# Mutating a nanobody against a Flavobacteriaceae helix-turn-helix domain

The target, a helix-turn-helix domain protein from Flavobacteriaceae: MKSEIQLSVINIIRELRNDNDLSQAGFADIIGVSYGMIGNIESTKFSHKYTIEQLQKATQFFSFPFERLFMSELEASKNKREVIDLLIERIKIYDR

The starting binder, a nanobody: EVQLVESGGGLVQAGGSLRLSCVASGITFSNDVLAWYRQPPGNERDWVATINTLGLYYADSVKGRFTVSRDNAKNTLYLQMNSLEPEDTATYYCWDMSRKIWGQGTLVTVSS

Here is the predicted structure of the unmutated complex.
Amino acid sequence: MKSEIQLSVINIIRELRNDNDLSQAGFADIIGVSYGMIGNIESTKFSHKYTIEQLQKATQFFSFPFERLFMSELEASKNKREVIDLLIERIKIYDR
Amino acid sequence: EVQLVESGGGLVQAGGSLRLSCVASGITFSNDVLAWYRQPPGNERDWVATINTLGLYYADSVKGRFTVSRDNAKNTLYLQMNSLEPEDTATYYCWDMSRKIWGQGTLVTVSS
């Protein structure tokens, strides 16, 4: 179904949504998807995941660093080249 | 002490307008991510609108009728509500997303 990295990304977004008291419907409005889509993405029963574009919209809304979806705070604190290289690697895994 | 205080609520006829204000004390909003939420009687609190440095965001149910804005000189967040409908009846809350602080709420009642 979902890979470990997909589950990790979805969980971070769900926590951001819950921490801001946003319903799935409210969040669907923010990123421009159908009202049922957030439920499918957050469910362990389905293989749905956020597209990279949807993740960009979410992180812009929450003012959350995009790279922190794919790496720890420690990893994100390294130099820019290391962060970019790691981000590219993990996005490729995420999109598989 | 940090407080967010909403005002401007009241009773209004359908089709009417109200402007809500949220004034912060003990902090300065600056570039904080700020939002309005509402809680209809007997229901959960729902997101209404957000203003951040990138732009303005609205729930589909209020787009075109509500406008969020801010005046940093007055340390105030606003919600202009036009074309009000009975379904807009709720307690409206100010939310500072950056600091995780809720306001106390102001009641808006829209009569048909």
């Amino acid at each position: 179904m979902k890979s470990e990295i997909q589950l990790s990304v979805i969980n971070i977004i769900r926590e951001l949504r819950n921490d801001n008291d946003l319903s799935q419907a409210g969040f669907a409005d923010i990123i421009g998807v159908s009202y049922g889509m957030i439920g499918n993405i957050e469910s362990t029963k389905f293989s749905h995941k956020y597209t990279i574009e949807q993740l960009q919209k979410a992180t812009q809304f929450f003012s959350f660093p995009f790279e922190r979806l794919f790496m720890s705070e420690l990893e994100a604190s390294k130099n820019k080249r290391e962060v970019i290289d790691l981000l590219i690697e993990r996005i490729k895994i995420y999109d598989r | 002490e940090v407080q967010l205080v909403e005002s401007g609520g009241g009773l209004v006829q359908a089709g009417g307008s109200l402007r809500l204000s949220c004034v912060a004390s003990g902090i300065t909003f600056s570039n904080d991510v700020l939002a309005w939420y509402r809680q209809p009687p007997g229901n959960e609190r729902d997101w209404v609108a957000t203003i951040n440095t990138l732009g303005l965001y609205y729930a589909d149910s209020v787009k075109g009728r509500f406008t969020v804005s801010r005046d940093n000189a007055k340390n105030t967040l606003y919600l202009q509500m036009n074309s009000l409908e009975p379904e807009d009846t709720a307690t409206y809350y100010c939310w500072d997303m950056s600091r995780k602080i809720w306001g106390q709420g102001t009641l808006v009642t829209v009569s048909s």

Residues are numbered sequentially along each chain, not by an antibody scheme. All structures here are modeled, so every effect on binding is a prediction rather than a measurement.

The site spans helices and adjoining loops. The binder's framework covers one side: Tyr37 hydrogen-bonds to the backbone of target Asn20, Arg45 forms a salt bridge with target Asp21, and Trp47 lies against target Leu22, Gly26, Ile30 and Phe61. CDR2 gathers around target Gln60 and Phe61, while CDR3 reaches target Asn20, Phe61 and Phe62. Each variant is built on the best design so far, called the parent, and compared with it.

## CDR2 and its neighbors around target Phe61

Does V33T+N52Q enhance binding? Binder Val33, in CDR1, only grazes target Phe61 and Ser63, while Asn52, in CDR2, hydrogen-bonds to the backbone of target Gln60 and Phe61. Yes, predicted binding improves, and this variant becomes the parent. Gln52 keeps the bond to Phe61 and packs against it, Thr33 makes no lasting contact, and binder Trp95 loses its hydrogen bond to target Asn20. These contacts don't explain the gain, and neither mutation can claim it alone.

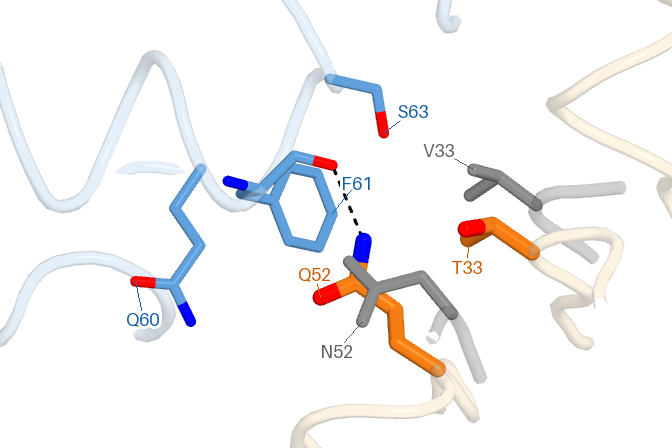
N52Q and V33T beside target Gln60, Phe61 and Ser63, with old side chains in gray, new ones in orange and target residues in blue. The close-ups each come from a single predicted structure, whose polar contacts are dashed; the discussion ignores those that don't recur across predictions.

Is Y58F worse at binding than the parent? Binder Tyr58, in CDR2, just brushes target Asp29. No, the two are predicted to be about equivalent, and the parent stays. Phe58 is just as peripheral, suggesting that the hydroxyl does little for the interface.

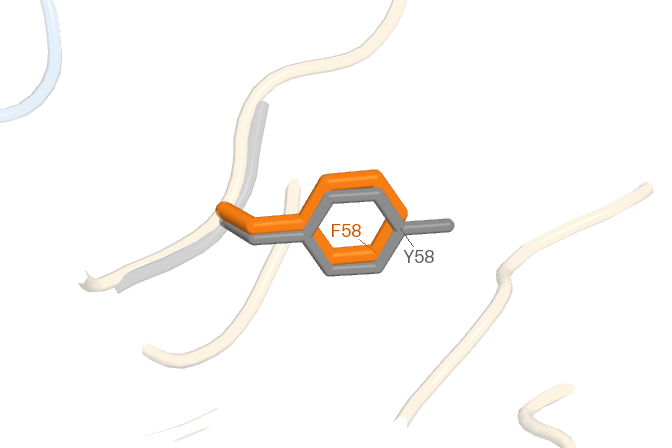
Y58F, with no target residue near enough to be drawn.

Is L54F+W95F an upgrade? Binder Leu54, in CDR2, rests on target Gln60, and Trp95, in CDR3, has only a faint contact with target Asn20. No, it is a large predicted downgrade. The variant has no reliable docked structure. A rigid ring at 54 may fit poorly beside Gln60, but this pair cannot separate that from the smaller ring at 95.

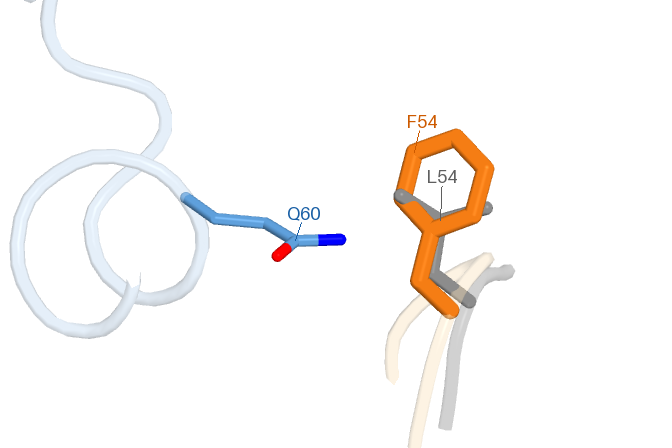
L54F beside target Gln60.

Does Q52F+W95H enhance binding? Binder Gln52 packs on target Phe61 and bonds to its backbone, while Trp95 skims target Asn20. No, predicted binding drops sharply, with no dependable placement on the target. A phenylalanine side chain cannot make that hydrogen bond, which is one plausible cause. The smaller, more polar histidine could also contribute.

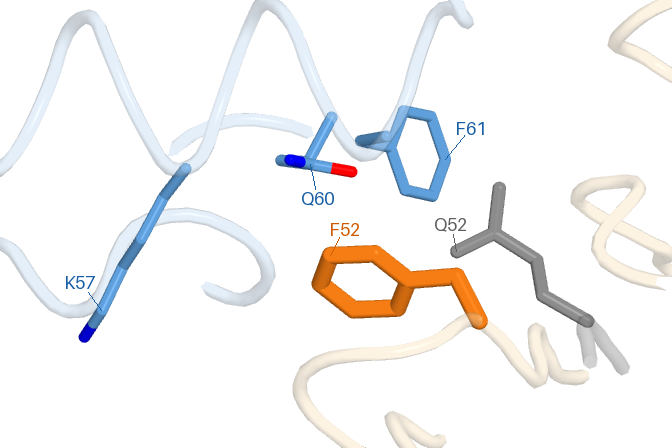
Q52F beside target Lys57, Gln60 and Phe61.

Is T50S worse than the parent? Binder Thr50, in CDR2, sits against the target's Phe61. Yes, it is predicted to be far worse, and the modeled complex becomes uncertain. Serine keeps the hydroxyl and lacks only a methyl group. That small nonpolar surface probably helps seat Phe61, or supports the binder residues around it.

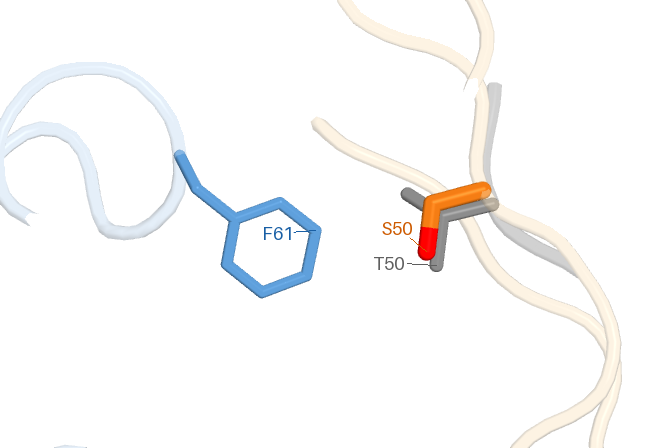
T50S beside target Phe61.

Is Y57W+W95F an upgrade? Binder Tyr57, in CDR2, lies on target Ile30 and Phe61, and Trp95 hardly reaches target Asn20. Yes, it is a predicted upgrade and the new parent. Trp57 covers both residues and extends to target Gln60, while Phe95 stays marginal. Binder Trp47 gains packing on target Phe61, and Lys100 on target Asp19. Binder Gln52 adds a bond to the Gln60 backbone but stops packing on Phe61, and Leu54 eases off Gln60.

The broader ring at 57 plausibly suits this largely nonpolar patch, though the two mutations share the credit. Since Phe95 is tolerated here, L54F becomes the likelier cause of the L54F+W95F loss.

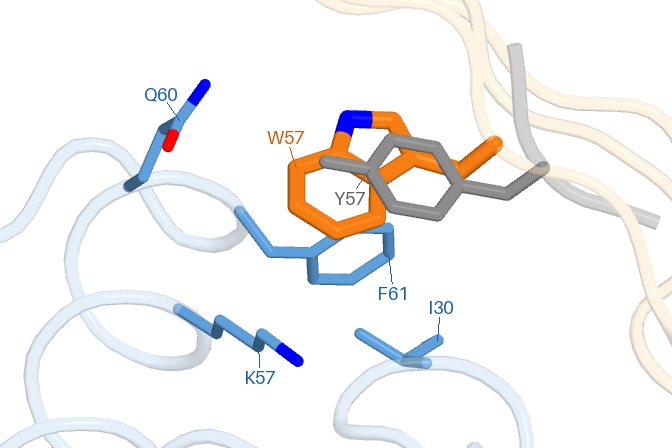
Y57W beside target Ile30, Lys57, Gln60 and Phe61.

Does T33N+W57F enhance binding? Binder Thr33 lightly touches target Ser63, and Trp57 spans target Ile30, Gln60 and Phe61. No, binding is predicted to be much weaker, and no convincing complex emerges. Phenylalanine offers less surface than tryptophan and may leave the patch partly uncovered, but the change at 33 could matter as much.

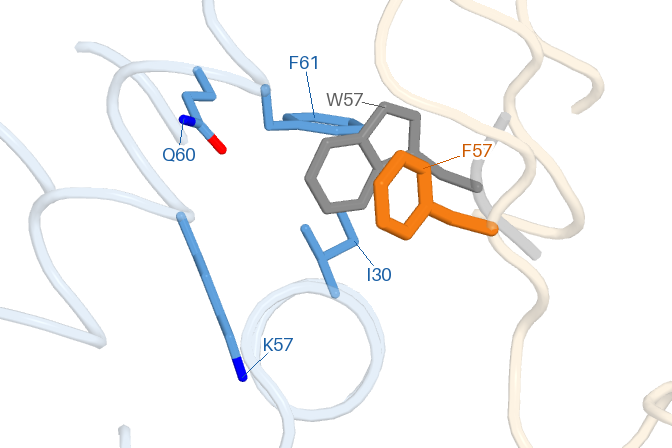
W57F beside target Ile30, Lys57, Gln60 and Phe61.

## The rim, from target Asp19 to Ser63

Is L54I+A59D worse than the parent? In CDR2, binder Leu54 now only grazes target Gln60, and Ala59 is barely in reach of target Asp29. Yes, the prediction is far worse, with no trustworthy binding arrangement. The new aspartate may be repelled by Asp29, which already has the binder's Asp60 close by. Isoleucine, which branches next to the backbone, might also strain the loop.

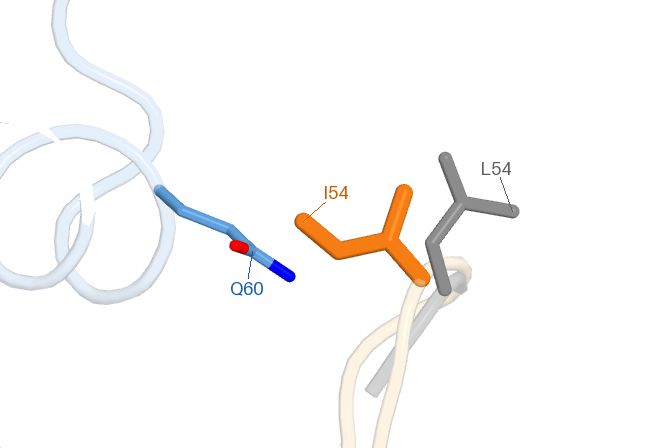
L54I beside target Gln60, with the variant laid onto the parent's pose.

Is K100R an upgrade? Binder Lys100, in CDR3, leans on target Asp19. No, it is a predicted downgrade. Arg100 keeps the positive charge and the packing, and even adds a hydrogen bond to the Asp19 backbone. The contacts don't account for the loss, a reminder that an extra hydrogen bond need not improve a design.

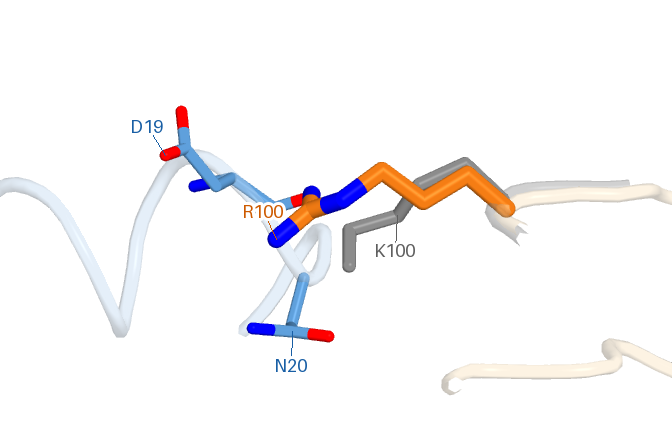
K100R beside target Asp19 and Asn20.

Does T33Q enhance binding? Binder Thr33 sits at the edge of target Ser63. No, it reduces predicted binding. Gln33 reaches the backbone of target Phe61 and forms a hydrogen bond there. Binder Gln52 already bonds to that backbone, so the longer side chain may crowd an occupied spot where a compact threonine fits more easily.

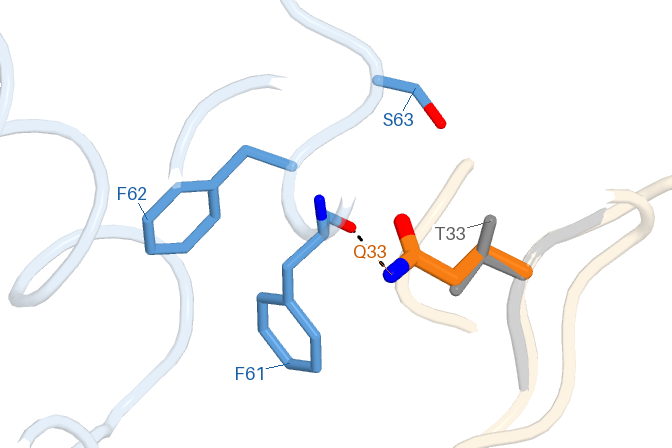
T33Q beside target Phe61, Phe62 and Ser63.

Is L54M+A59S worse than the parent? Binder Leu54 and Ala59 make only glancing contact with target Gln60 and Asp29, respectively. No, it is predicted to be roughly equivalent, so the parent is kept. Met54 and Ser59 touch the same residues just as lightly. These positions seem to accept a flexible chain at 54 and a small, uncharged one at 59, without benefiting.

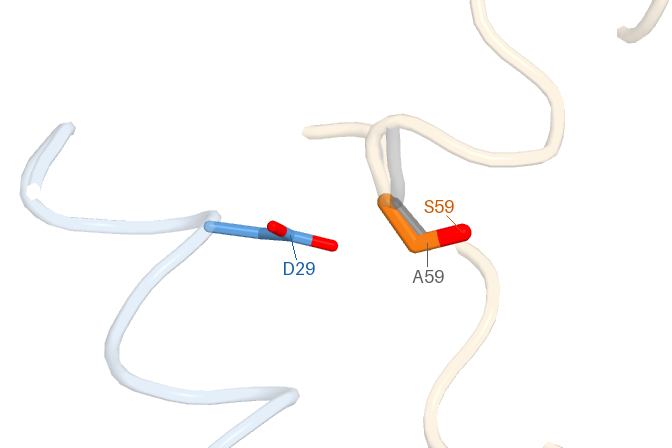
A59S beside target Asp29.

## The polar edges by target Gln60 and Asn20

Is Q52P+K100I an upgrade? Binder Gln52 hydrogen-bonds to the backbone of target Gln60 and Phe61, and Lys100 packs against target Asp19. No, it is a steep predicted downgrade that leaves the docking unresolved. Proline has no side-chain amide and constrains the loop, while isoleucine removes a positive charge beside an acidic residue. Either could be responsible.

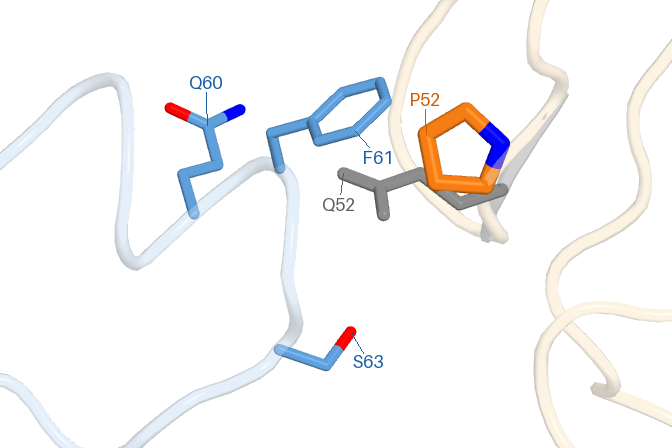
Q52P beside target Gln60, Phe61 and Ser63, with the variant laid onto the parent's pose.

Does Q52N enhance binding? This mutation restores the starting residue in place of binder Gln52, with its two bonds to the target's Gln60 and Phe61 backbone. Yes, it enhances predicted binding and becomes the parent. Asn52 keeps both bonds and adds one to target Ser63. Binder Thr33 also bonds to Ser63, and Leu54 settles back onto target Gln60.

One methylene shorter, asparagine probably lets the loops fit more snugly along this edge. The result also hints that N52Q was a passenger in the first variant, although V33T is never tested alone.

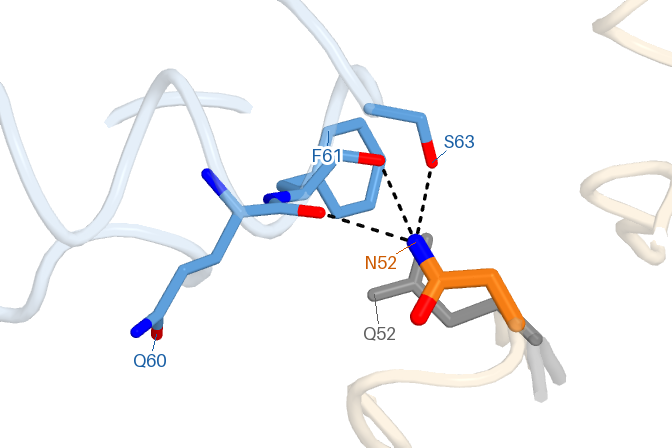
Q52N beside target Gln60, Phe61 and Ser63.

Is M97N worse than the parent? Binder Met97, in CDR3, packs against both Asn20 and Phe61 of the target. Yes, it is predicted to be far worse. Asn97 hydrogen-bonds to Asn20 but gives up the packing. Binder Thr33 loses its bond to target Ser63, and Lys100 loses both its packing on target Asp19 and a bond to Asn20. A long nonpolar chain apparently fills this space in a way that a short amide cannot.

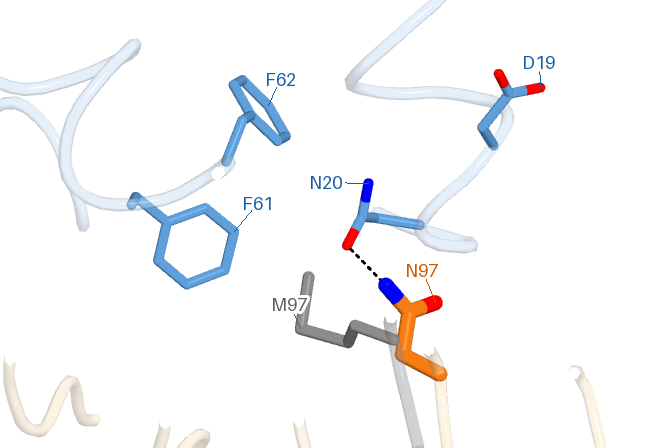
M97N beside target Asp19, Asn20, Phe61 and Phe62.

Is T50V+K100G an upgrade? Binder Thr50 rests against target Phe61, while Lys100 packs on target Asp19 and bonds to Asn20. No, it is a large predicted downgrade. Val50 still meets Phe61, but Gly100 has no stable contact. Binder Trp47 leaves Phe61 and bonds to the backbone of target Gly26, Trp57 leaves target Ile30, and Asp46 gains a bond to target Ser23. The binder seems to shift, whether from losing the lysine, the threonine hydroxyl or both.

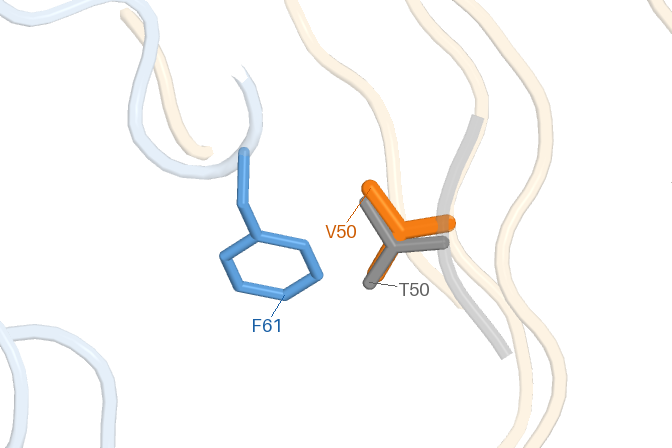
T50V beside target Phe61.

Does N52F+A59R enhance binding? Binder Asn52 bonds to target Ser63 and the backbone of Gln60 and Phe61, while Ala59 skims target Asp29. No, predicted binding falls steeply, and the binder finds no credible placement. Phenylalanine would erase those side-chain bonds, and any attraction between arginine and Asp29 does not rescue the pair. Both variants with Phe52 fare badly, though each carries a second mutation.

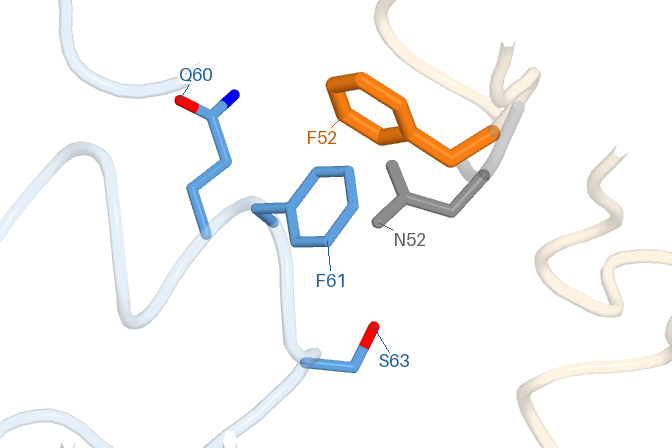
N52F beside target Gln60, Phe61 and Ser63.

## What this target wants from a binder

The best design is the parent that emerges from Q52N, differing from the start by V33T+Y57W+W95F. It is predicted to bind far better than the starting nanobody, with a confidently modeled interface.

Its sequence: EVQLVESGGGLVQAGGSLRLSCVASGITFSNDTLAWYRQPPGNERDWVATINTLGLWYADSVKGRFTVSRDNAKNTLYLQMNSLEPEDTATYYCFDMSRKIWGQGTLVTVSS

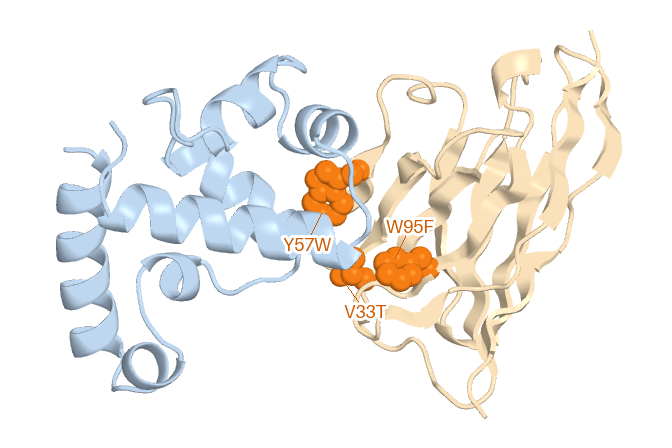
The final complex, with the target in pale blue, the binder in pale orange and side chains that differ from the start as orange spheres.

The predictions favor close nonpolar packing around target Phe61, supplied by binder Trp47, Thr50, Trp57 and Met97. That means a broad aromatic at 57, a long nonpolar chain at 97, and threonine over serine at 50. Beside this core they favor short polar side chains, with binder Asn52 bonding to the target's Gln60 and Phe61 backbone, and both Asn52 and Thr33 bonding to target Ser63.

On the other side, lysine is preferred at binder position 100, against target Asp19 and Asn20, and Phe95 also packs on Asn20. Binder Tyr37, Arg45 and Trp102 meet target Asp21, but like Trp47 they are never mutated, so their importance is inferred from contacts alone. Binder positions 54, 58 and 59 tolerate some mild changes.

The predictions argue against longer side chains at 33 and 52, and against trading the packing at 97 for a hydrogen bond. With less certainty, because the mutations come in pairs, they also disfavor a ring or proline at 52, phenylalanine or isoleucine at 54, a smaller ring at 57, either charge at 59, and removing the charge at 100.